Mutating a helical minibinder against a PaaI family thioesterase

This site on a bacterial PaaI family thioesterase posed a problem of mixed chemistry. Its strands and loops offered leucine, isoleucine and proline side chains, with glutamates and arginines close by, so a binder had to cover nonpolar surface while accommodating charges of both signs. All structures and outcomes here were computed, and none was measured experimentally.

Target sequence: MSTKPIRLPSGHPEIFDTMKIEILRMENGESELSMPFLEEYTQHYGMLHGGAIFTLADAACGVAVASVAKEGKKFLTSGMNINYLEPIREGITICRAKVLRQGRIMPVESEVWNSGVCAAKASAIYTLVD

Starting binder, 76 residues: SEEALRRIFESLGPEEGHRFLMEKAREAAERGDYEETLEILMAAANILHKNGLDPRDFLFKKAEFERTGDPSVVLN

Computed backbone of the complex, before any changes:
């Protein structure tokens, strides 16, 4: 079975290519994204930088919103909080996100997983813009 | 375990190792072991990545199997 890349309808953000983020699934307000472990985004201690983890989590939330946004409607992140739970030192990182409620304001939750543990949890609010 | 699979993969080399990883995933899927199938697919992706190989086929299969529970994505 051939697997084809998933692309966003509004265009694929350049940051996804820079960080090698792949959209593995986007459907019904849910998303799953992967990001490889890239040395460029580590701190001196060999841990993935919190900003890279944040970027993955924000990307996953945005993709989840995109999966349910009506054509021509644009949403932007109004705010996002993230809690870093465990360091990431190697391996592929997976982030899953889910829109909790559809509307002009969409709350979204996401979980960042690496090496069998939840490394971070995030919550975001997406707001329809005119 | 991922370590056990990694050791066998490295002893076989990329081509034979890839077939070995896919066959292990198929075996778990045929048994109907949902959790083990996901674990093997993720482990395979990590093993390929660590060896400088493209993990994406395993990642896509993992995501689809996780979403659907349908083993056909792994068996085919």
């Amino acid at each position: 079975m051939s697997t084809k890349p998933i692309r966003l309808p509004s265009g694929h953000p350049e940051i996804f290519d820079t960080m090698k983020i792949e959209i593995l699934r986007m459907e019904n307000g849910e998303s799953e994204l992967s990001m490889p472990f890239l040395e460029e985004y580590t701190q001196h201690y060999g841990m993935l930088h919190g900003g890279a983890i944040f970027t993955l989590a924000d990307a996953a939330c945005g993709v989840a919103v995109a999966s349910v946004a009506k054509e021509g409607k644009k949403f932007l992140t109004s705010g996002m909080n993230i809690n870093y739970l465990e360091p990431i030192r190697e391996g592929i990182t997976i982030c899953r996100a889910k829109v909790l409620r559809q509307g002009r304001i969409m709350p979204v939750e996401s979980e960042v997983w690496n090496s069998g543990v939840c490394a971070a949890k995030a919550s975001a609010i997406y707001t329809l813009v005119d | 375990s991922e370590e056990a699979l990694r050791r066998i993969f490295e002893s076989l080399g990329p081509e034979e190792g890839h077939r070995f990883l896919m066959e292990k995933a198929r075996e778990a899927a045929e048994r109907g072991d949902y959790e083990e199938t996901l674990e093997i697919l993720m482990a395979a992706a990590n093993i390929l990545h660590k060896n400088g190989l493209d993990p994406r086929d395993f990642l896509f299969k993992k995501a689809e199997f996780e979403r659907t529970g349908d083993p056909s994505v792994v068996l085919n």

The binder met the target mainly through its third and fourth helices. Its M42, H49, P55 and L59 gathered around target I92, whose backbone formed a hydrogen bond with binder N46, while its L59, F60 and A63 covered target L24. Salt bridges joined binder K50, R56, K62, E66 and R67 to target E90, E22, E32, R96 and E27, respectively. Each new design was made from the best so far, called the working design.

The first design combined H49R, L59M and A63S, and it ranked far lower than the start. The original side chains had rested against target P36, I92 and L24. The mutant could not be placed reliably on the target, so its contacts were unknown and no single mutation could be blamed.

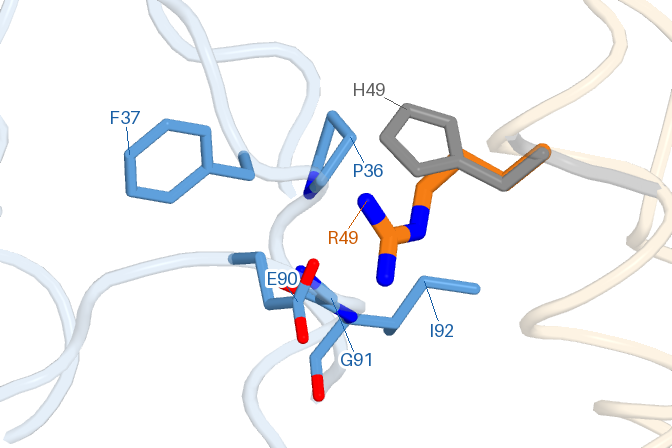
H49R laid onto the earlier pose near target P36 and I92, with the old side chain gray, the new one orange and target residues blue. The close-ups each come from a single predicted structure, whose polar contacts are dashed; the discussion ignores those that don't recur across predictions.

F60L gave a predicted gain and was carried forward. On helix 4, leucine lay against target T3 and L24, just as phenylalanine had. Elsewhere, binder R56 stopped packing against target E22, and binder R67 drew near the like charge of target R25. Neither shift obviously helped, so perhaps the smaller aliphatic side chain simply fitted better.

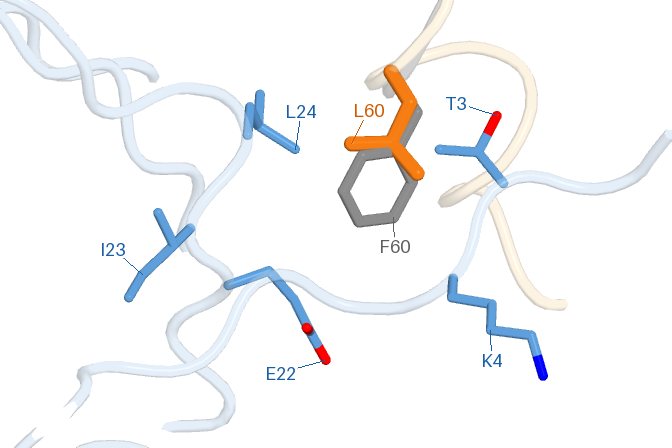
F60L beside target T3 and L24.

With A45L, L59K, A63K and E66D together, predicted affinity decreased sharply, and no dependable binding mode emerged. The lysines put charge where the binder had covered target L24 and I92, a likely cost in lost hydration. However, the extra bulk at 45, or the shorter reach of aspartate toward target R96, could also have contributed.

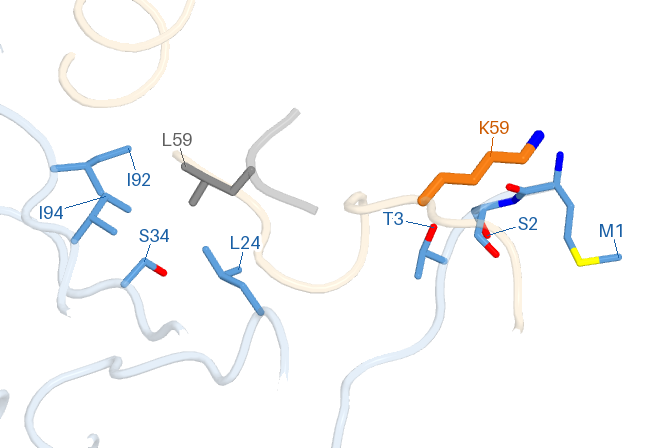
L59K laid onto the earlier pose near target L24, I92 and I94.

H49K on its own ranked far below the working design. The histidine on helix 3 had leaned against target P36 and I92, whereas the lysine variant had no clear placement. A flexible, charged chain was probably a poor substitute for a flat ring on this nonpolar patch.

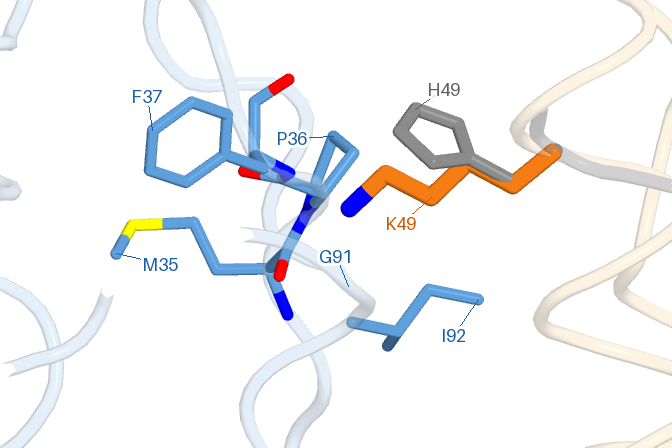
H49K laid onto the earlier pose near target P36 and I92.

I40V left the ranking essentially unchanged and was not kept. Neither side chain at this helix 3 position made lasting contact with the target. Binder R67 moved away from the charge of target R25, with no evident benefit.

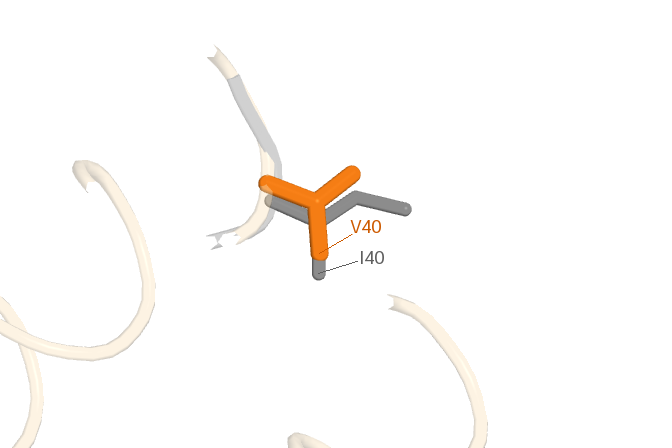
I40V, with no target residue close enough to be drawn.

The A45R design was predicted to bind much worse. The helix 3 alanine had only grazed target I92, and with arginine there the complex became uncertain. I suspect that a long, charged side chain had too little room beside the cluster around I92, so even a residue with little contact may need to stay small.

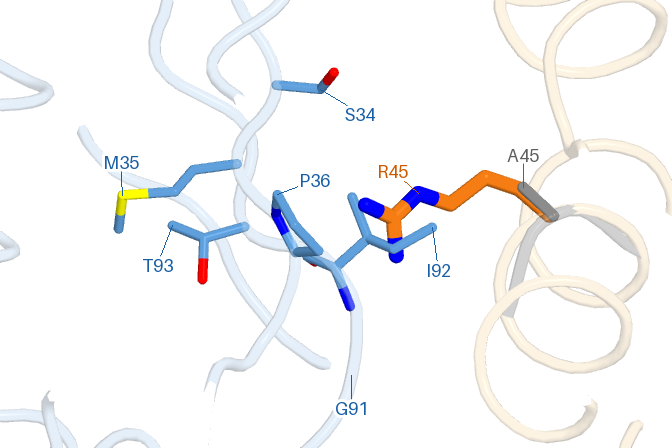
A45R laid onto the earlier pose near target S34, P36 and I92.

A design carrying M42Y, H49T and L59W underperformed badly in silico. All three original residues had touched target I92, and the mutant found no convincing orientation. Larger aromatics at 42 and 59 may have crowded that cluster while threonine removed the ring at 49, but these effects could not be separated.

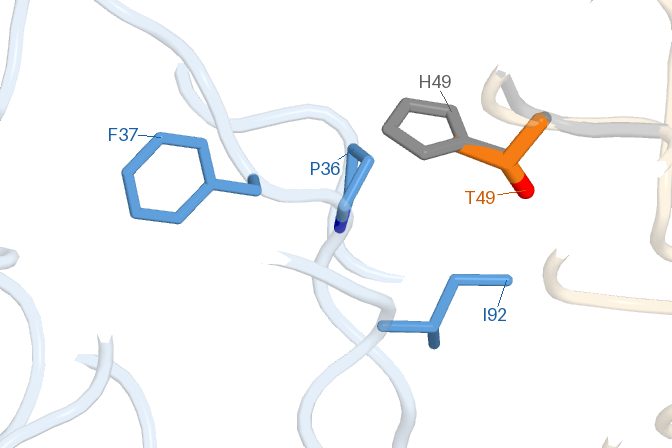
H49T laid onto the earlier pose near target P36, F37 and I92.

H49Y ranked higher and joined F60L in the working design. Tyrosine kept the contact with target P36, though it no longer packed against I92. The salt bridge from binder K62 to target E32 also went, as did the packing of binder R67 against target E27. Set beside the lysine result, the gain suggested that this position favored an aromatic ring, whose face can stack against proline.

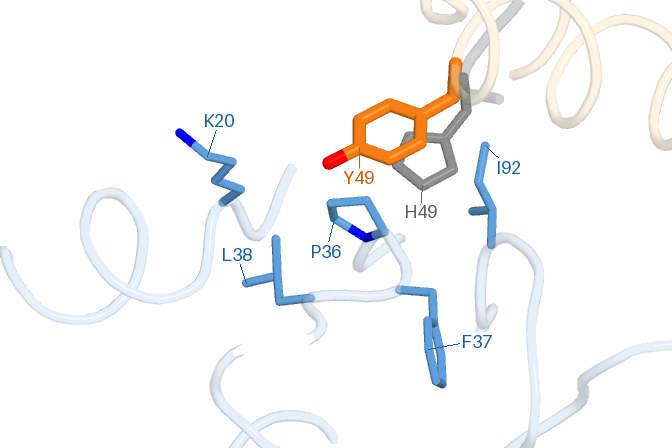
H49Y beside target P36, F37 and I92.

Combining A45D, D57V and E66L produced a large predicted loss, with no trustworthy model of the complex. Aspartate brought a charge next to target I92, valine replaced a residue that had lain against target M1, and leucine could not keep the salt bridge to target R96. Any of these might have mattered.

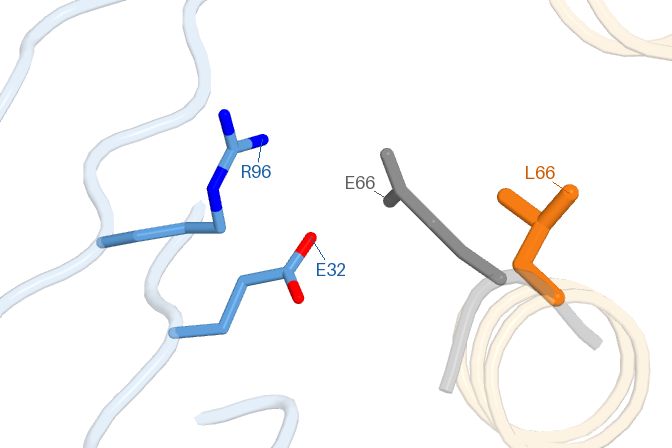
E66L laid onto the earlier pose near target E32 and R96.

Next came M42F, D57V and R67Y, which ranked far lower. Binder M42 had fitted against target I92 and I94, D57 against M1, and R67 along R25 while pairing with E27. The new contacts could not be established, but a rigid ring at 42 or the missing positive charge at 67 could plausibly have hurt.

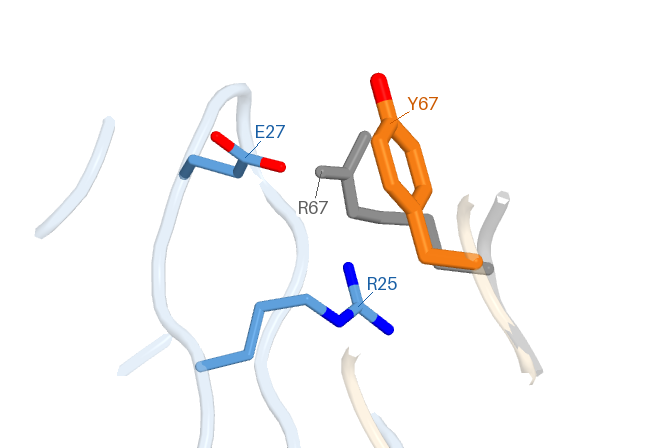
R67Y laid onto the earlier pose near target R25 and E27.

M42F with R56N and A63N decreased predicted affinity steeply and left the binder's position unresolved. Binder R56 had both hydrogen-bonded to the backbone of target T3 and paired with target E22, which a short, neutral asparagine was unlikely to reproduce. The mutations at 42, by target I92, and at 63, by target L24, remained possible causes too.

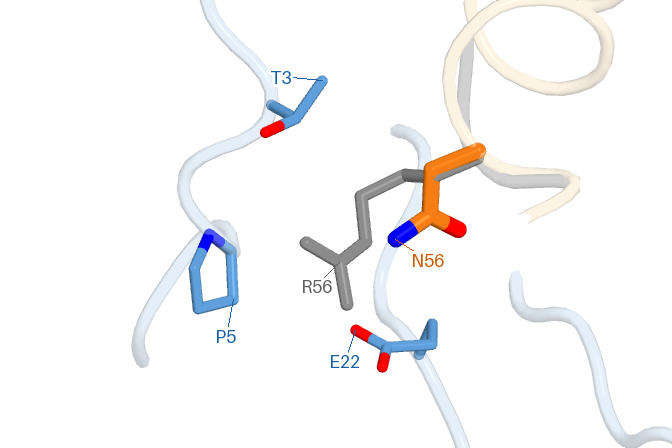
R56N laid onto the earlier pose near target T3, P5 and E22.

The design with N46H, D57V and R67Y was predicted to bind far worse, and it could not be modelled on the target with confidence. Histidine may have disturbed the hydrogen bond from binder N46 to the backbone of target I92. D57V and R67Y had both appeared in earlier losses, although neither was tested alone.

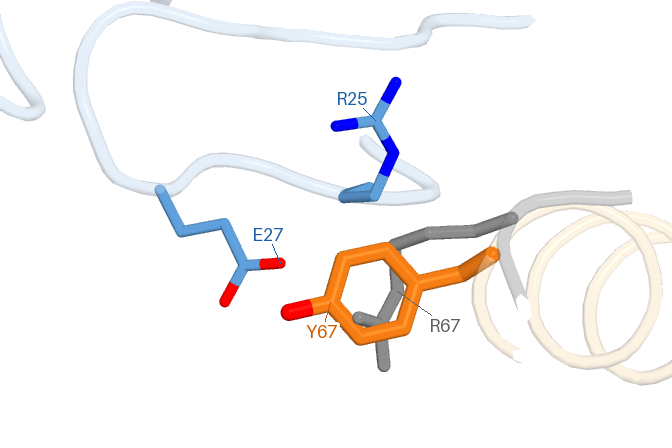
R67Y from this design, laid onto the earlier pose beside target R25 and E27.

K62A alone brought a large predicted loss. By then the helix 4 lysine only brushed target E32; alanine made no persistent contact, and binder E66 gained packing against target R96. These contacts did not explain so large an effect. Possibly the lysine had offset the repulsion between binder E66 and target E32.

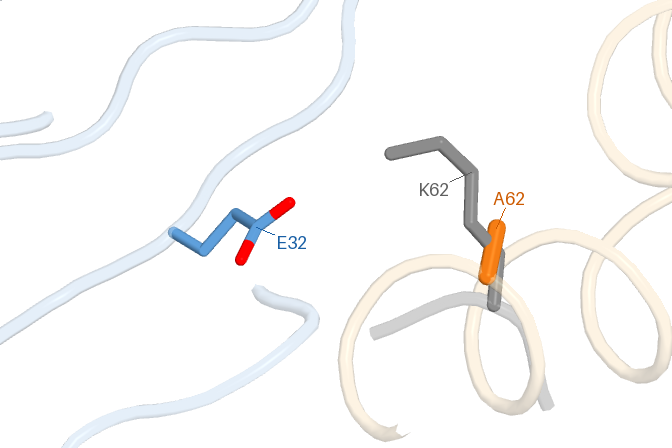
K62A beside target E32.

The charge reversal E66R strongly underperformed the working design in silico. Glutamate had formed a salt bridge with target R96 despite lying near target E32, whereas arginine rested against R96, putting positive charges side by side. Binder Y49 gained contact with target I92, but binder R56 lost its salt bridge to target E22. The lost ion pairs may have been costly in this particular background.

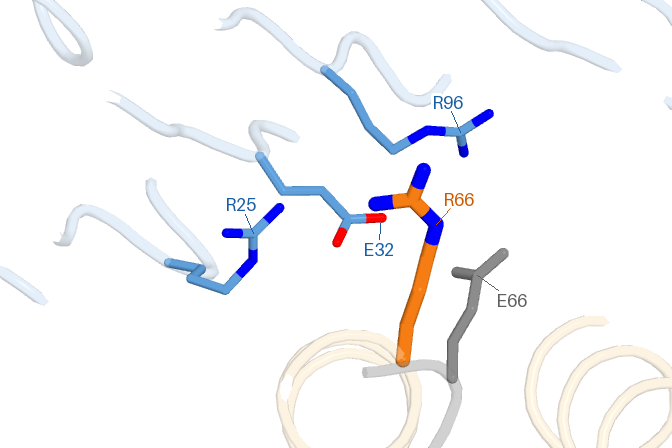
E66R near target R25, E32 and R96.

I40V, tried again with Y49 now present, ranked about level with the working design and was not adopted. Position 40 still lay outside the interface. The salt bridge between binder K62 and target E32 reappeared without an appreciable effect.

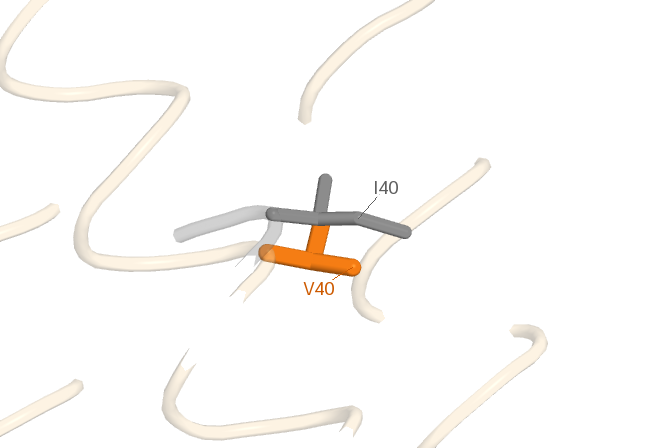
I40V, with no target residue near enough to appear.

E30N made no appreciable difference to predicted binding, so the working design stayed as it was. The mutation removed a charge from helix 2, where neither glutamate nor asparagine consistently reached the target.

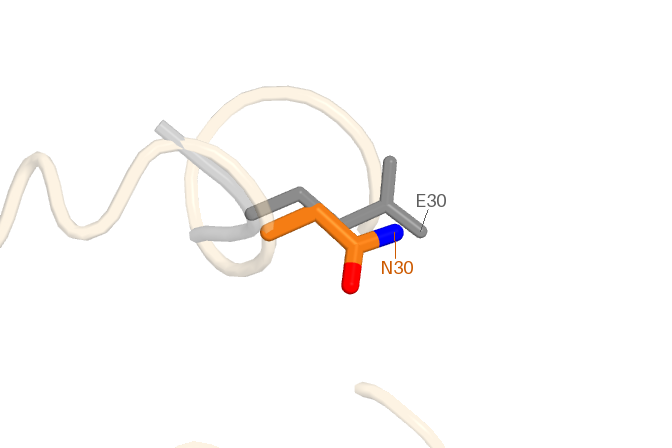
E30N, with no target residue within drawing range.

Together, I8V, I40V and A63S increased predicted affinity, and all three were kept. Alanine 63 had made only glancing contact with target L24 and E32, while serine formed a hydrogen bond to E32. Binder R56 meanwhile lost its hydrogen bond to the backbone of target T3. Neither valine engaged the target, and I40V alone had been neutral, so the small hydroxyl group was the likeliest explanation, though it was not separated from I8V.

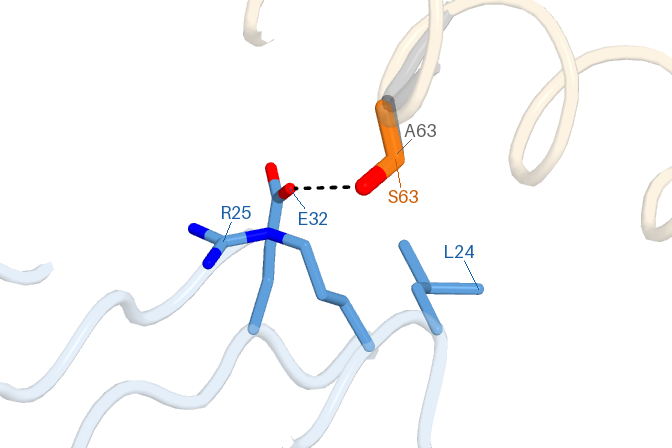
A63S beside target L24, R25 and E32.

A design with N51H, D57E, E66R and S72E outperformed the working design in silico and replaced it. The longer glutamate at 57 settled against target T3, which aspartate had scarcely reached, while positions 51 and 72 stayed clear of the target. Binder Y49 picked up target I92, binder E64 met target M1, and binder R56 recovered its hydrogen bond to the T3 backbone.

R66 again lay against the like-charged target R96, as it had when E66R alone ranked far lower. This time binder R56 kept its salt bridge, and the accompanying mutations or the recently added S63 may have made the arginine tolerable. The gain belonged to the combination and did not show that R66 itself helped.

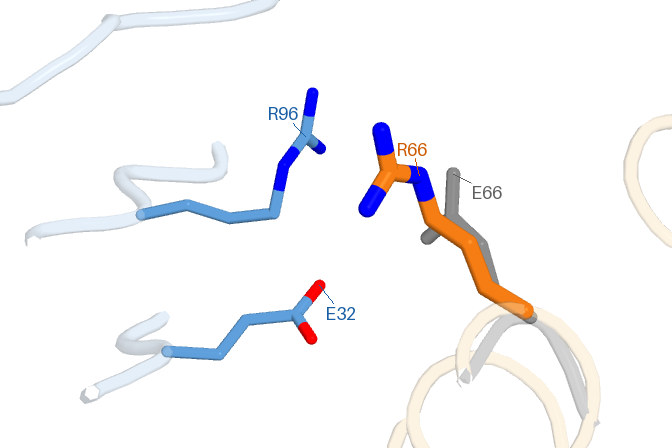
E66R beside target E32 and R96.

That design was the best overall, ranking far higher than the start with a confidently predicted interface. It carried I8V, I40V, H49Y, N51H, D57E, F60L, A63S, E66R and S72E.

Final sequence: SEEALRRVFESLGPEEGHRFLMEKAREAAERGDYEETLEVLMAAANILYKHGLDPREFLLKKSEFRRTGDPEVVLN

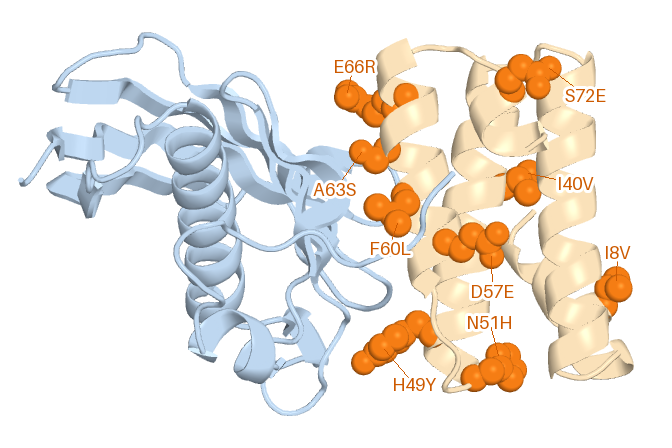
The whole final complex, with the target pale blue, the binder pale orange and side chains that differ from the start as orange spheres.

The predictions favored a binder that covered target I92, I94 and L24 with moderately sized nonpolar side chains, namely M42, P55, L59 and L60, while N46 hydrogen-bonded to the I92 backbone. The clearest preferences, each shown by a single mutation, were leucine over phenylalanine at 60 and tyrosine at 49 against target P36. Around that center, the best design used R56 to reach target E22 and the backbone of T3, K4 and I23, and R67 to pair with target E27. Lysine at 62 was worth keeping despite its sparse contacts. Binder S63 facing target E32 and E57 against target T3 were supported only in combinations.

The predictions disfavored lysine at 49, arginine in place of the small A45, and alanine at 62. Designs with aromatics at 42, charge or bulk at 59, or either R56 or R67 replaced also ranked far lower, though always alongside other mutations. Position 66 depended on context, so a charge reversal opposite target R96 was best judged together with the rest of the sequence.